The target was a zeta toxin domain-containing protein, possibly a single domain of it. Its site combined a helical edge with neighboring strands and loops, forming a hydrophobic patch bordered by polar and acidic residues. The binder was a helical minibinder of 66 residues.

Target sequence: MPKCWIIAGPNGAGKTTFALEYLANVVGCTHFINADLIAAGLSPLAPEQELITAGKLLLKEVENCIHKKKDFAVETTLAGKNYLKLIKRLKAQNWDVDLIYLALPSVELSKERVTERVKHGGHNIPVTALERRFGKSLKNLFEEYSKRVDNCVCFINHLNSPEIVFEKNIAGMIVANQYYYDLLKKKADK

Starting binder sequence: DISLEEAQRQLKEKRREMAAKVESLRRQGASKAEIQFAFLKYQNIMAEIARAGARGEARKRERERQ

Here is the predicted structure of the unmutated complex.
Amino acid sequence: MPKCWIIAGPNGAGKTTFALEYLANVVGCTHFINADLIAAGLSPLAPEQELITAGKLLLKEVENCIHKKKDFAVETTLAGKNYLKLIKRLKAQNWDVDLIYLALPSVELSKERVTERVKHGGHNIPVTALERRFGKSLKNLFEEYSKRVDNCVCFINHLNSPEIVFEKNIAGMIVANQYYYDLLKKKADK
Amino acid sequence: DISLEEAQRQLKEKRREMAAKVESLRRQGASKAEIQFAFLKYQNIMAEIARAGARGEARKRERERQ
């Protein structure tokens, strides 16, 4: 059964670092498709100029993996609903879809992480976009994506003390940390 | 804060610990979530070591400019 991983969470949650280590070293998946990495490969000094082209290349590579039944992973903030169609298509073709969500406890931490990235040469993301994406991503997780994937795990990734918040599959949901589950649900309603 | 050299030493040690922990979890038949959690825990620790090393190097360079 071919497999797809969706690695999701707000900007600054550590998605790319987690993906590169986990996919390569544990599951042996080498098709990690990341629009920001594609853009950086196209224009290392000005990757933001290539975001549209990178998005098109991402979709083309996803189509190639589906056609060849090759395992792949994508990284996303989950702030949009465009991956719902991908999940539906993959499940209709008998793919197994895992969602790994790396949450942050607040949008303030996301802003701090993006600010540090800008100090080291990264391009800035407007504060209003970070605020909009943070709540929208969580809302989409709880209301849409967690219900449609085959397996979903949510971690909260804060400092040196990450926690498992919940796991969900076809057999049901286990809430491992009720405090953080309720906190994230509340931030999703904003 | 720590020197860049000390940060590099600590990062090497934590990466070895992480590899050993993941291998131990695999032999024990740990769940996917448990293995993912271990990676995340160690990556957070290593990120803090890297930040401490970067702060220490920045302070060293500032003192050298004065």

The binder's second helix initially lay against target Phe18, Tyr22, Phe155 and Pro162, while its first helix reached target Glu21, Asn25 and Val26. All structures and binding effects described here came from computation rather than measurement. Each trial made substitutions in the incumbent, the best binder up to that point, and was compared with it.

## Trial 1: Arg26Tyr, Ile35Tyr, Leu40Ile

Binder Arg26 had hydrogen-bonded to the backbone of target Asn25 and Val26, binder Ile35 had touched target Val26, and binder Leu40 had rested on target Phe155, Asn157 and Pro162. Together, the substitutions were computed to be unfavorable and were dropped. The variant could not be placed reliably on the target, so the cause remained unclear.

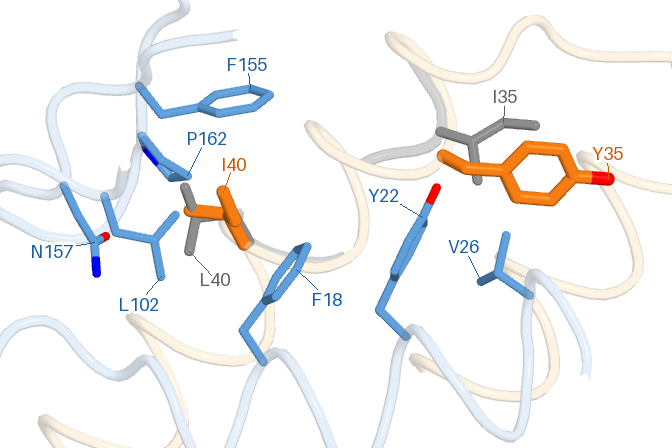
Leu40Ile and Ile35Tyr are shown with old side chains in gray, new ones in orange and target residues, including Val26, Phe155 and Pro162, in blue. Throughout, dashed lines are the polar contacts of just the one model drawn; the description keeps to bonds found in a majority of the models.

## Trial 2: Ile35Phe, Phe37Trp, Lys41Gln

Besides replacing Ile35, this trial enlarged binder Phe37, which had covered target Phe155 and Pro162 through Ile164, and neutralized binder Lys41, a neighbor of target Pro162. Computed binding went down, and the incumbent stayed. The larger rings may have fitted poorly, but no dependable model of the complex emerged to support this.

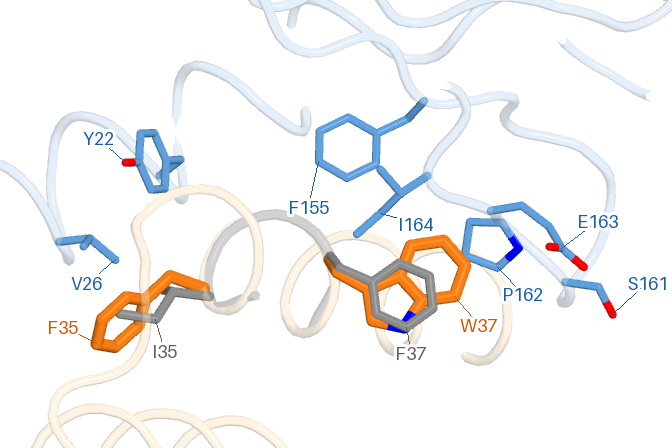
Phe37Trp and Ile35Phe are overlaid on the earlier design's pose near target Val26, Phe155 and Ile164.

## Trial 3: Gln36Phe, Lys41Ser, Asn44Gly

Binder Gln36 had sat among target Phe18, Tyr22, Ile100 and Phe155, and binder Asn44 had hydrogen-bonded to target Asn157 and the Leu159 backbone. Replacing both along with Lys41 was inferior by the score, and the set was discarded. Its binding mode was uncertain. Lost hydrogen bonds or a helix loosened by glycine could have contributed.

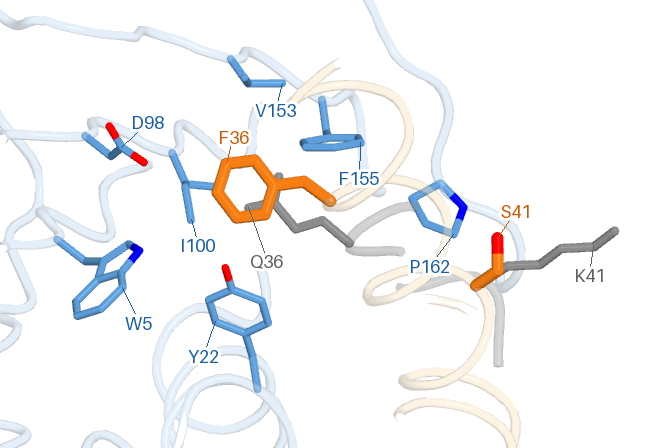
Gln36Phe and Lys41Ser appear with target Tyr22, Ile100, Phe155 and Pro162.

## Trial 4: Ala19Arg

Ala19, on the binder's first helix, had no consistent target contact. Computed binding was essentially unchanged with arginine, so alanine remained. The new side chain only grazed target Asn25 and apparently found no partner for its charge.

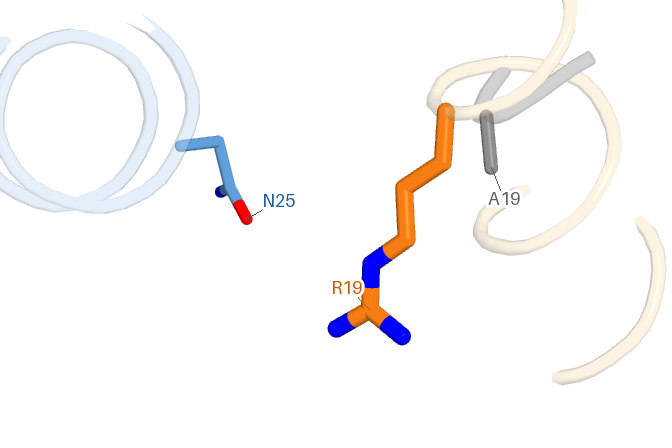
Ala19Arg is shown beside target Asn25.

## Trial 5: Val22Leu, Asn44Leu, Ile45Glu

Binder Val22 and Ile45 had lightly brushed target Val26 and Asn160, respectively, whereas binder Asn44 had supplied hydrogen bonds. The combination was computed to be unfavorable and was not kept. No trustworthy pose was obtained. Leucine could not have reproduced the asparagine's side-chain hydrogen bonds, although that effect was not isolated.

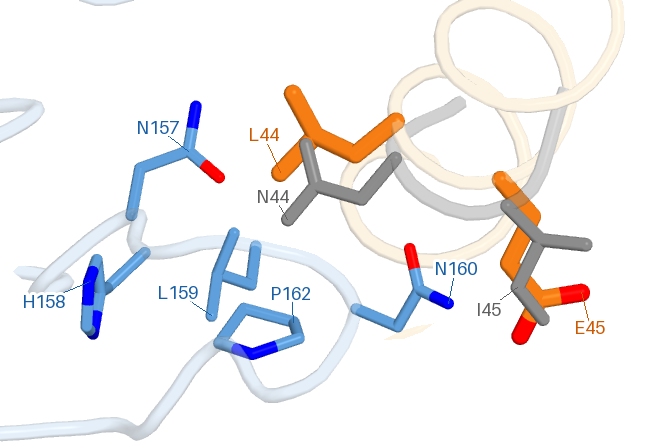
Asn44Leu and Ile45Glu are superimposed on the earlier design's pose near target Asn157, Leu159 and Asn160.

## Trial 6: Met18Arg

Met18, on the binder's first helix, had scarcely reached target Glu21. With arginine, computed binding went up sharply, and the variant became the incumbent.

Binder Arg18 lay against target Glu21 and formed a salt bridge with it, while binder Arg15 lost its own bridge to that residue. Binder Phe39 also gained contact with target Asn25, and binder Gln43 a hydrogen bond to the backbone of target Gly14. Position 18 probably presented a positive charge to the glutamate particularly well, since arginine one position along had made little difference.

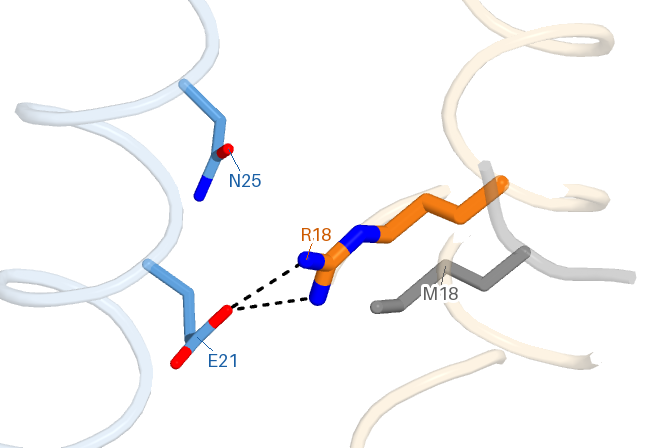
Met18Arg is shown with target Glu21 and Asn25.

## Trial 7: Phe37Lys

Phe37, on the binder's second helix, had spread its ring over target Phe155, Pro162, Glu163 and Ile164. Lysine was far inferior by the score, and the incumbent was retained. The complex could not be modelled with confidence, but losing a broad nonpolar contact plausibly weakened this design's predicted hold on the strands.

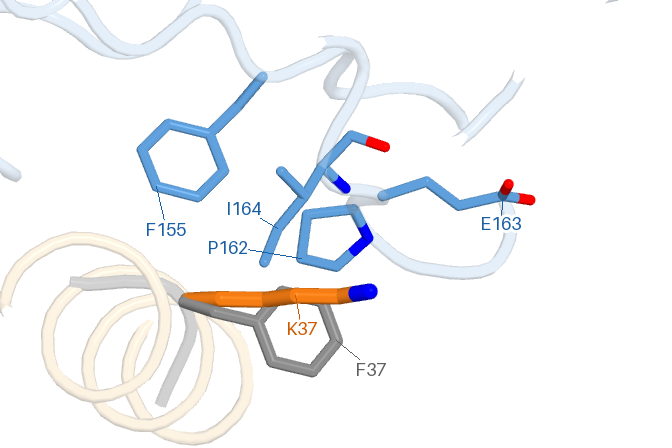
Phe37Lys is laid onto the earlier design's pose beside target Phe155, Pro162, Glu163 and Ile164.

## Trial 8: Phe39Met

Binder Phe39 had faced the helical edge, touching target Phe18, Glu21, Tyr22, Asn25 and Val26. Methionine was computed to be strongly favorable and joined Arg18 in the incumbent.

Binder Met39 kept only the contacts with target Glu21, Tyr22 and Val26, so added contact did not explain the gain. A flexible, still hydrophobic side chain may have settled against the target helix more easily than a rigid ring.

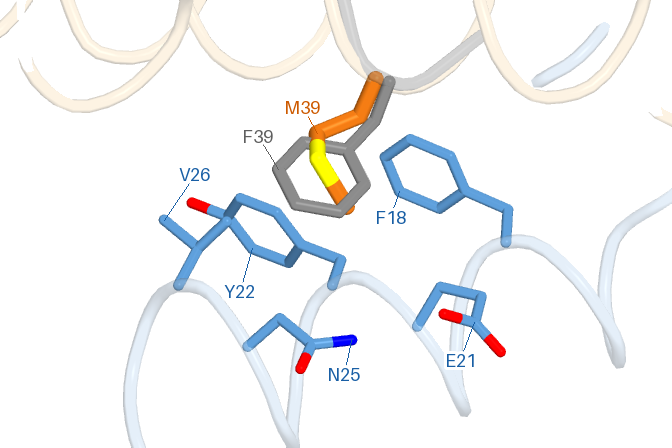
Phe39Met appears among target Phe18, Glu21, Tyr22, Asn25 and Val26.

## Trial 9: Gln36Ile

Binder Gln36 had hydrogen-bonded to target Tyr22 within the hydrophobic patch. Isoleucine was about equal by the score and was not adopted in this trial. It lost that bond but kept the packing against target Phe18, Tyr22, Ile100 and Phe155. A closer hydrophobic match may have offset the missing polar interaction.

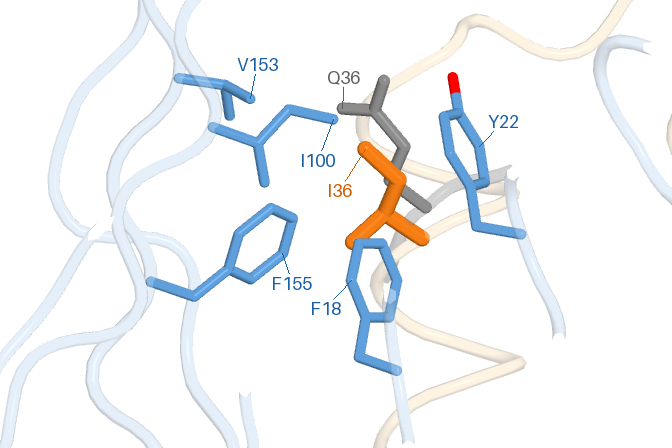
Gln36Ile is shown with target Phe18, Tyr22, Ile100 and Phe155.

## Trial 10: Gln36Ile, Phe37Lys, Lys41Leu

Two earlier substitutions, at the hydrophobic patch and over the strands, were combined with replacement of binder Lys41, which had touched target Pro162. Computed binding went up, and all three entered the incumbent.

Binder Ile36 occupied the patch, and binder Leu41 rested on target Pro162. Binder Lys37 ran along target Pro162 and Ile164 and formed a salt bridge with target Glu163. The added aliphatic residues may have compensated for the missing ring, letting lysine exploit the acidic rim. However, Met39 had also arrived since Phe37Lys was tried alone, so no single substitution could be credited with the reversal.

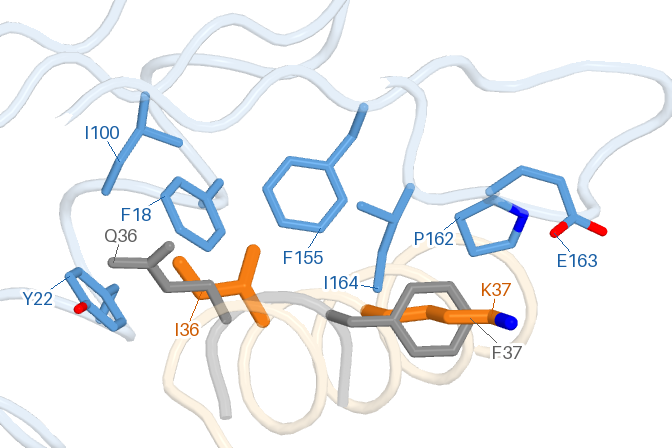
Gln36Ile and Phe37Lys appear with target Tyr22, Phe155, Pro162, Glu163 and Ile164.

## Trial 11: Asn44Lys

In the incumbent, binder Asn44 hydrogen-bonded to target Asn157 and the Asn160 backbone. Lysine was computed to be strongly unfavorable and was rejected. It bonded instead to the backbone of target Leu159, and the salt bridge from binder Lys37 to target Glu163 disappeared. The short amide, which can both donate and accept hydrogen bonds, probably suited this loop better than a long cation.

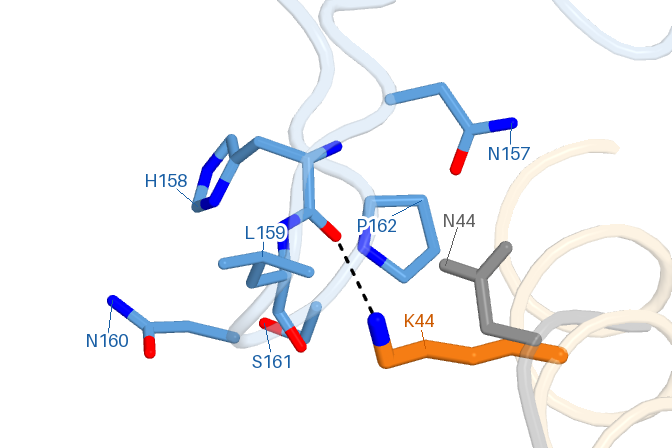
Asn44Lys is shown near target Asn157, Leu159 and Asn160.

## Trial 12: Lys32Glu

Binder Lys32 had formed a salt bridge with target Asp98. Reversing the charge left computed binding about level, and lysine stayed. The glutamate touched and hydrogen-bonded to target Tyr22, which may have made up for the lost bridge.

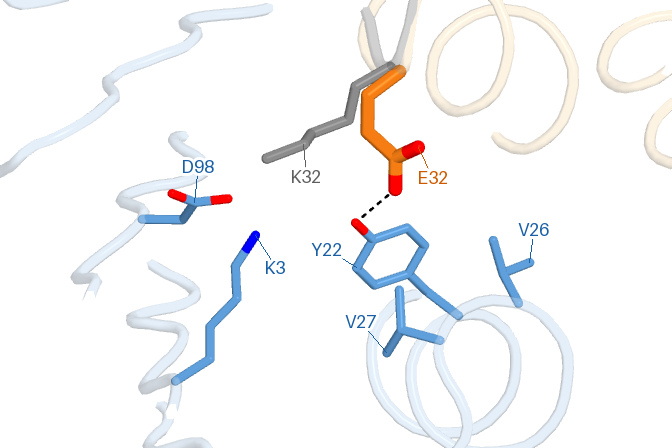
Lys32Glu appears with target Lys3, Tyr22 and Asp98.

## Trial 13: Ile35Val

By this stage, binder Ile35 made only glancing contact with target Val26. Shortening it was computed to be roughly neutral, and the incumbent stood. Valine had no persistent target contact, suggesting that there had been little to lose.

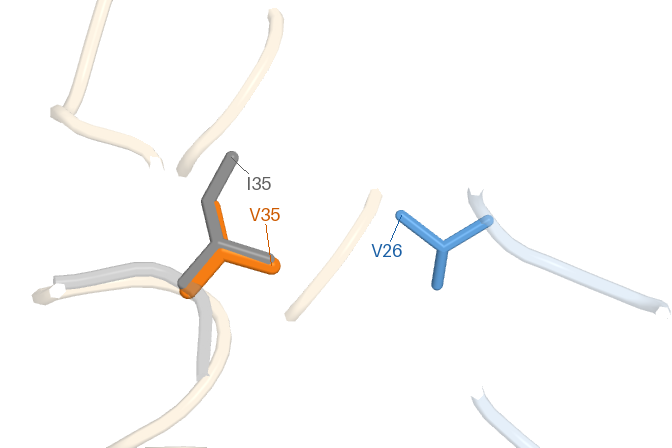
Ile35Val is shown beside target Val26.

## Trial 14: Glu34Gln

Binder Glu34 had lain at the fringe of the interface, just reaching target Ile164. Glutamine was comparable by the score and was not carried forward. Its contact was equally slight, so the charge there seemed to matter little.

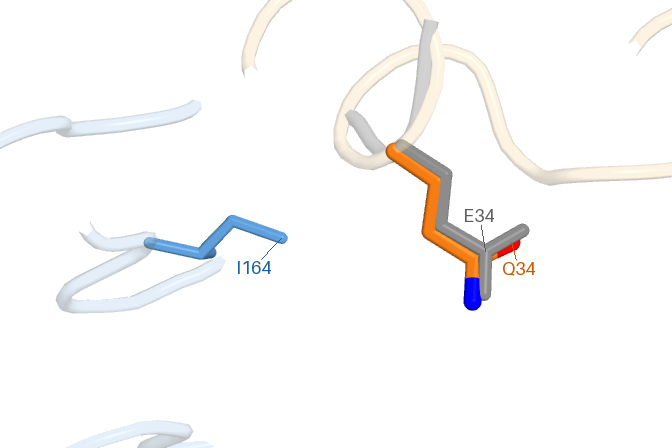
Glu34Gln is shown beside target Ile164.

## Trial 15: Gln43Phe

Binder Gln43 had hydrogen-bonded to the backbone of target Gly14 and Phe18 while leaning on target Thr17 and Phe18. Computed binding went down steeply, and glutamine was kept. Phenylalanine retained only the contact with target Thr17. Its ring presumably left the backbone polar groups without their partner.

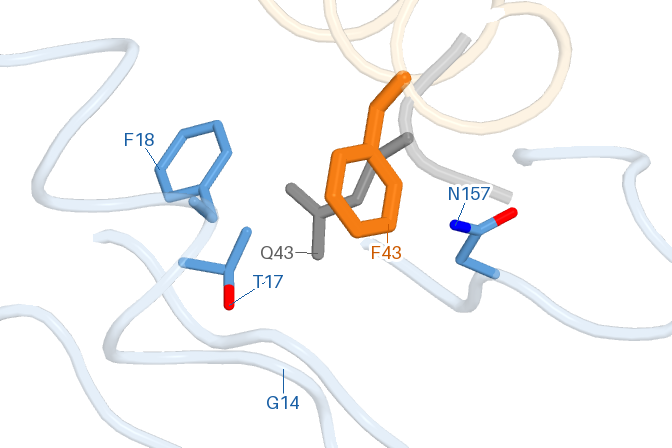
Gln43Phe appears with target Gly14, Thr17, Phe18 and Asn157.

## Trial 16: Lys32Arg, Leu40Pro, Asn44Ala

Binder Leu40 had nestled among target Phe18, Leu102, Phe155 and Pro162, between the salt bridge of binder Lys32 and the hydrogen bonds of binder Asn44. The triple variant was much inferior by the score and was set aside. Its position on the target was unresolved. Proline likely distorted the helix, and alanine lacked the hydrogen-bonding amide, but the individual effects were not separated.

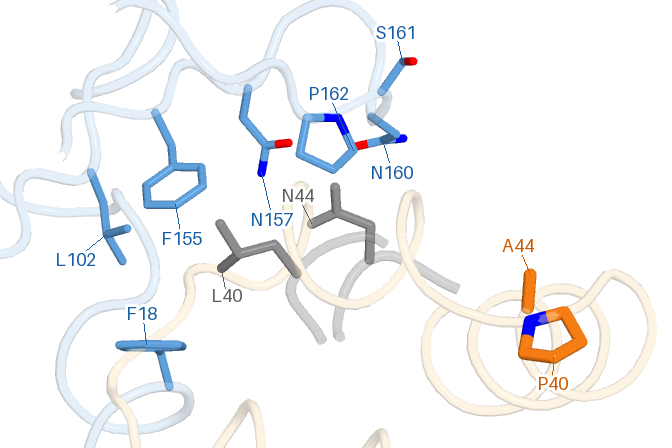
Asn44Ala and Leu40Pro are overlaid on the earlier design's pose near target Phe18, Phe155, Asn157 and Asn160.

## The resulting design and the target's preferences

The best design came from trial 10 and was far superior to the start by the score. It carried Met18Arg, Gln36Ile, Phe37Lys, Phe39Met and Lys41Leu.

Final binder sequence: DISLEEAQRQLKEKRRERAAKVESLRRQGASKAEIIKAMLLYQNIMAEIARAGARGEARKRERERQ

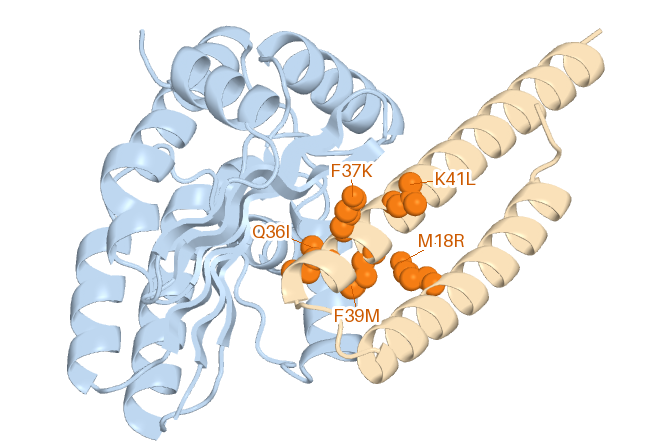
The final complex is shown with the target in pale blue, the binder in pale orange and side chains that differ from the start as orange spheres.

The predictions favored a binder helix with a nonpolar face of Ile36, Met39, Leu40 and Leu41, spanning target Phe18, Tyr22, Phe155 and Pro162, although glutamine had served about as well at position 36. The clearest individual gains came from flexible methionine at binder position 39 and from arginine at binder position 18, paired with target Glu21. Binder Lys37, paired with target Glu163, was favored only in the company of Ile36, Met39 and Leu41.

Beside this face, the predictions favored the amides of binder Gln43 and Asn44, which hydrogen-bonded to the target backbone and to target Asn157. Binder positions 19, 32, 34 and 35 tolerated the single substitutions tried, without gain. The computed results argued against phenylalanine at 43 and lysine at 44 and, less directly, against adding several bulky rings or placing proline or glycine in the interface helix.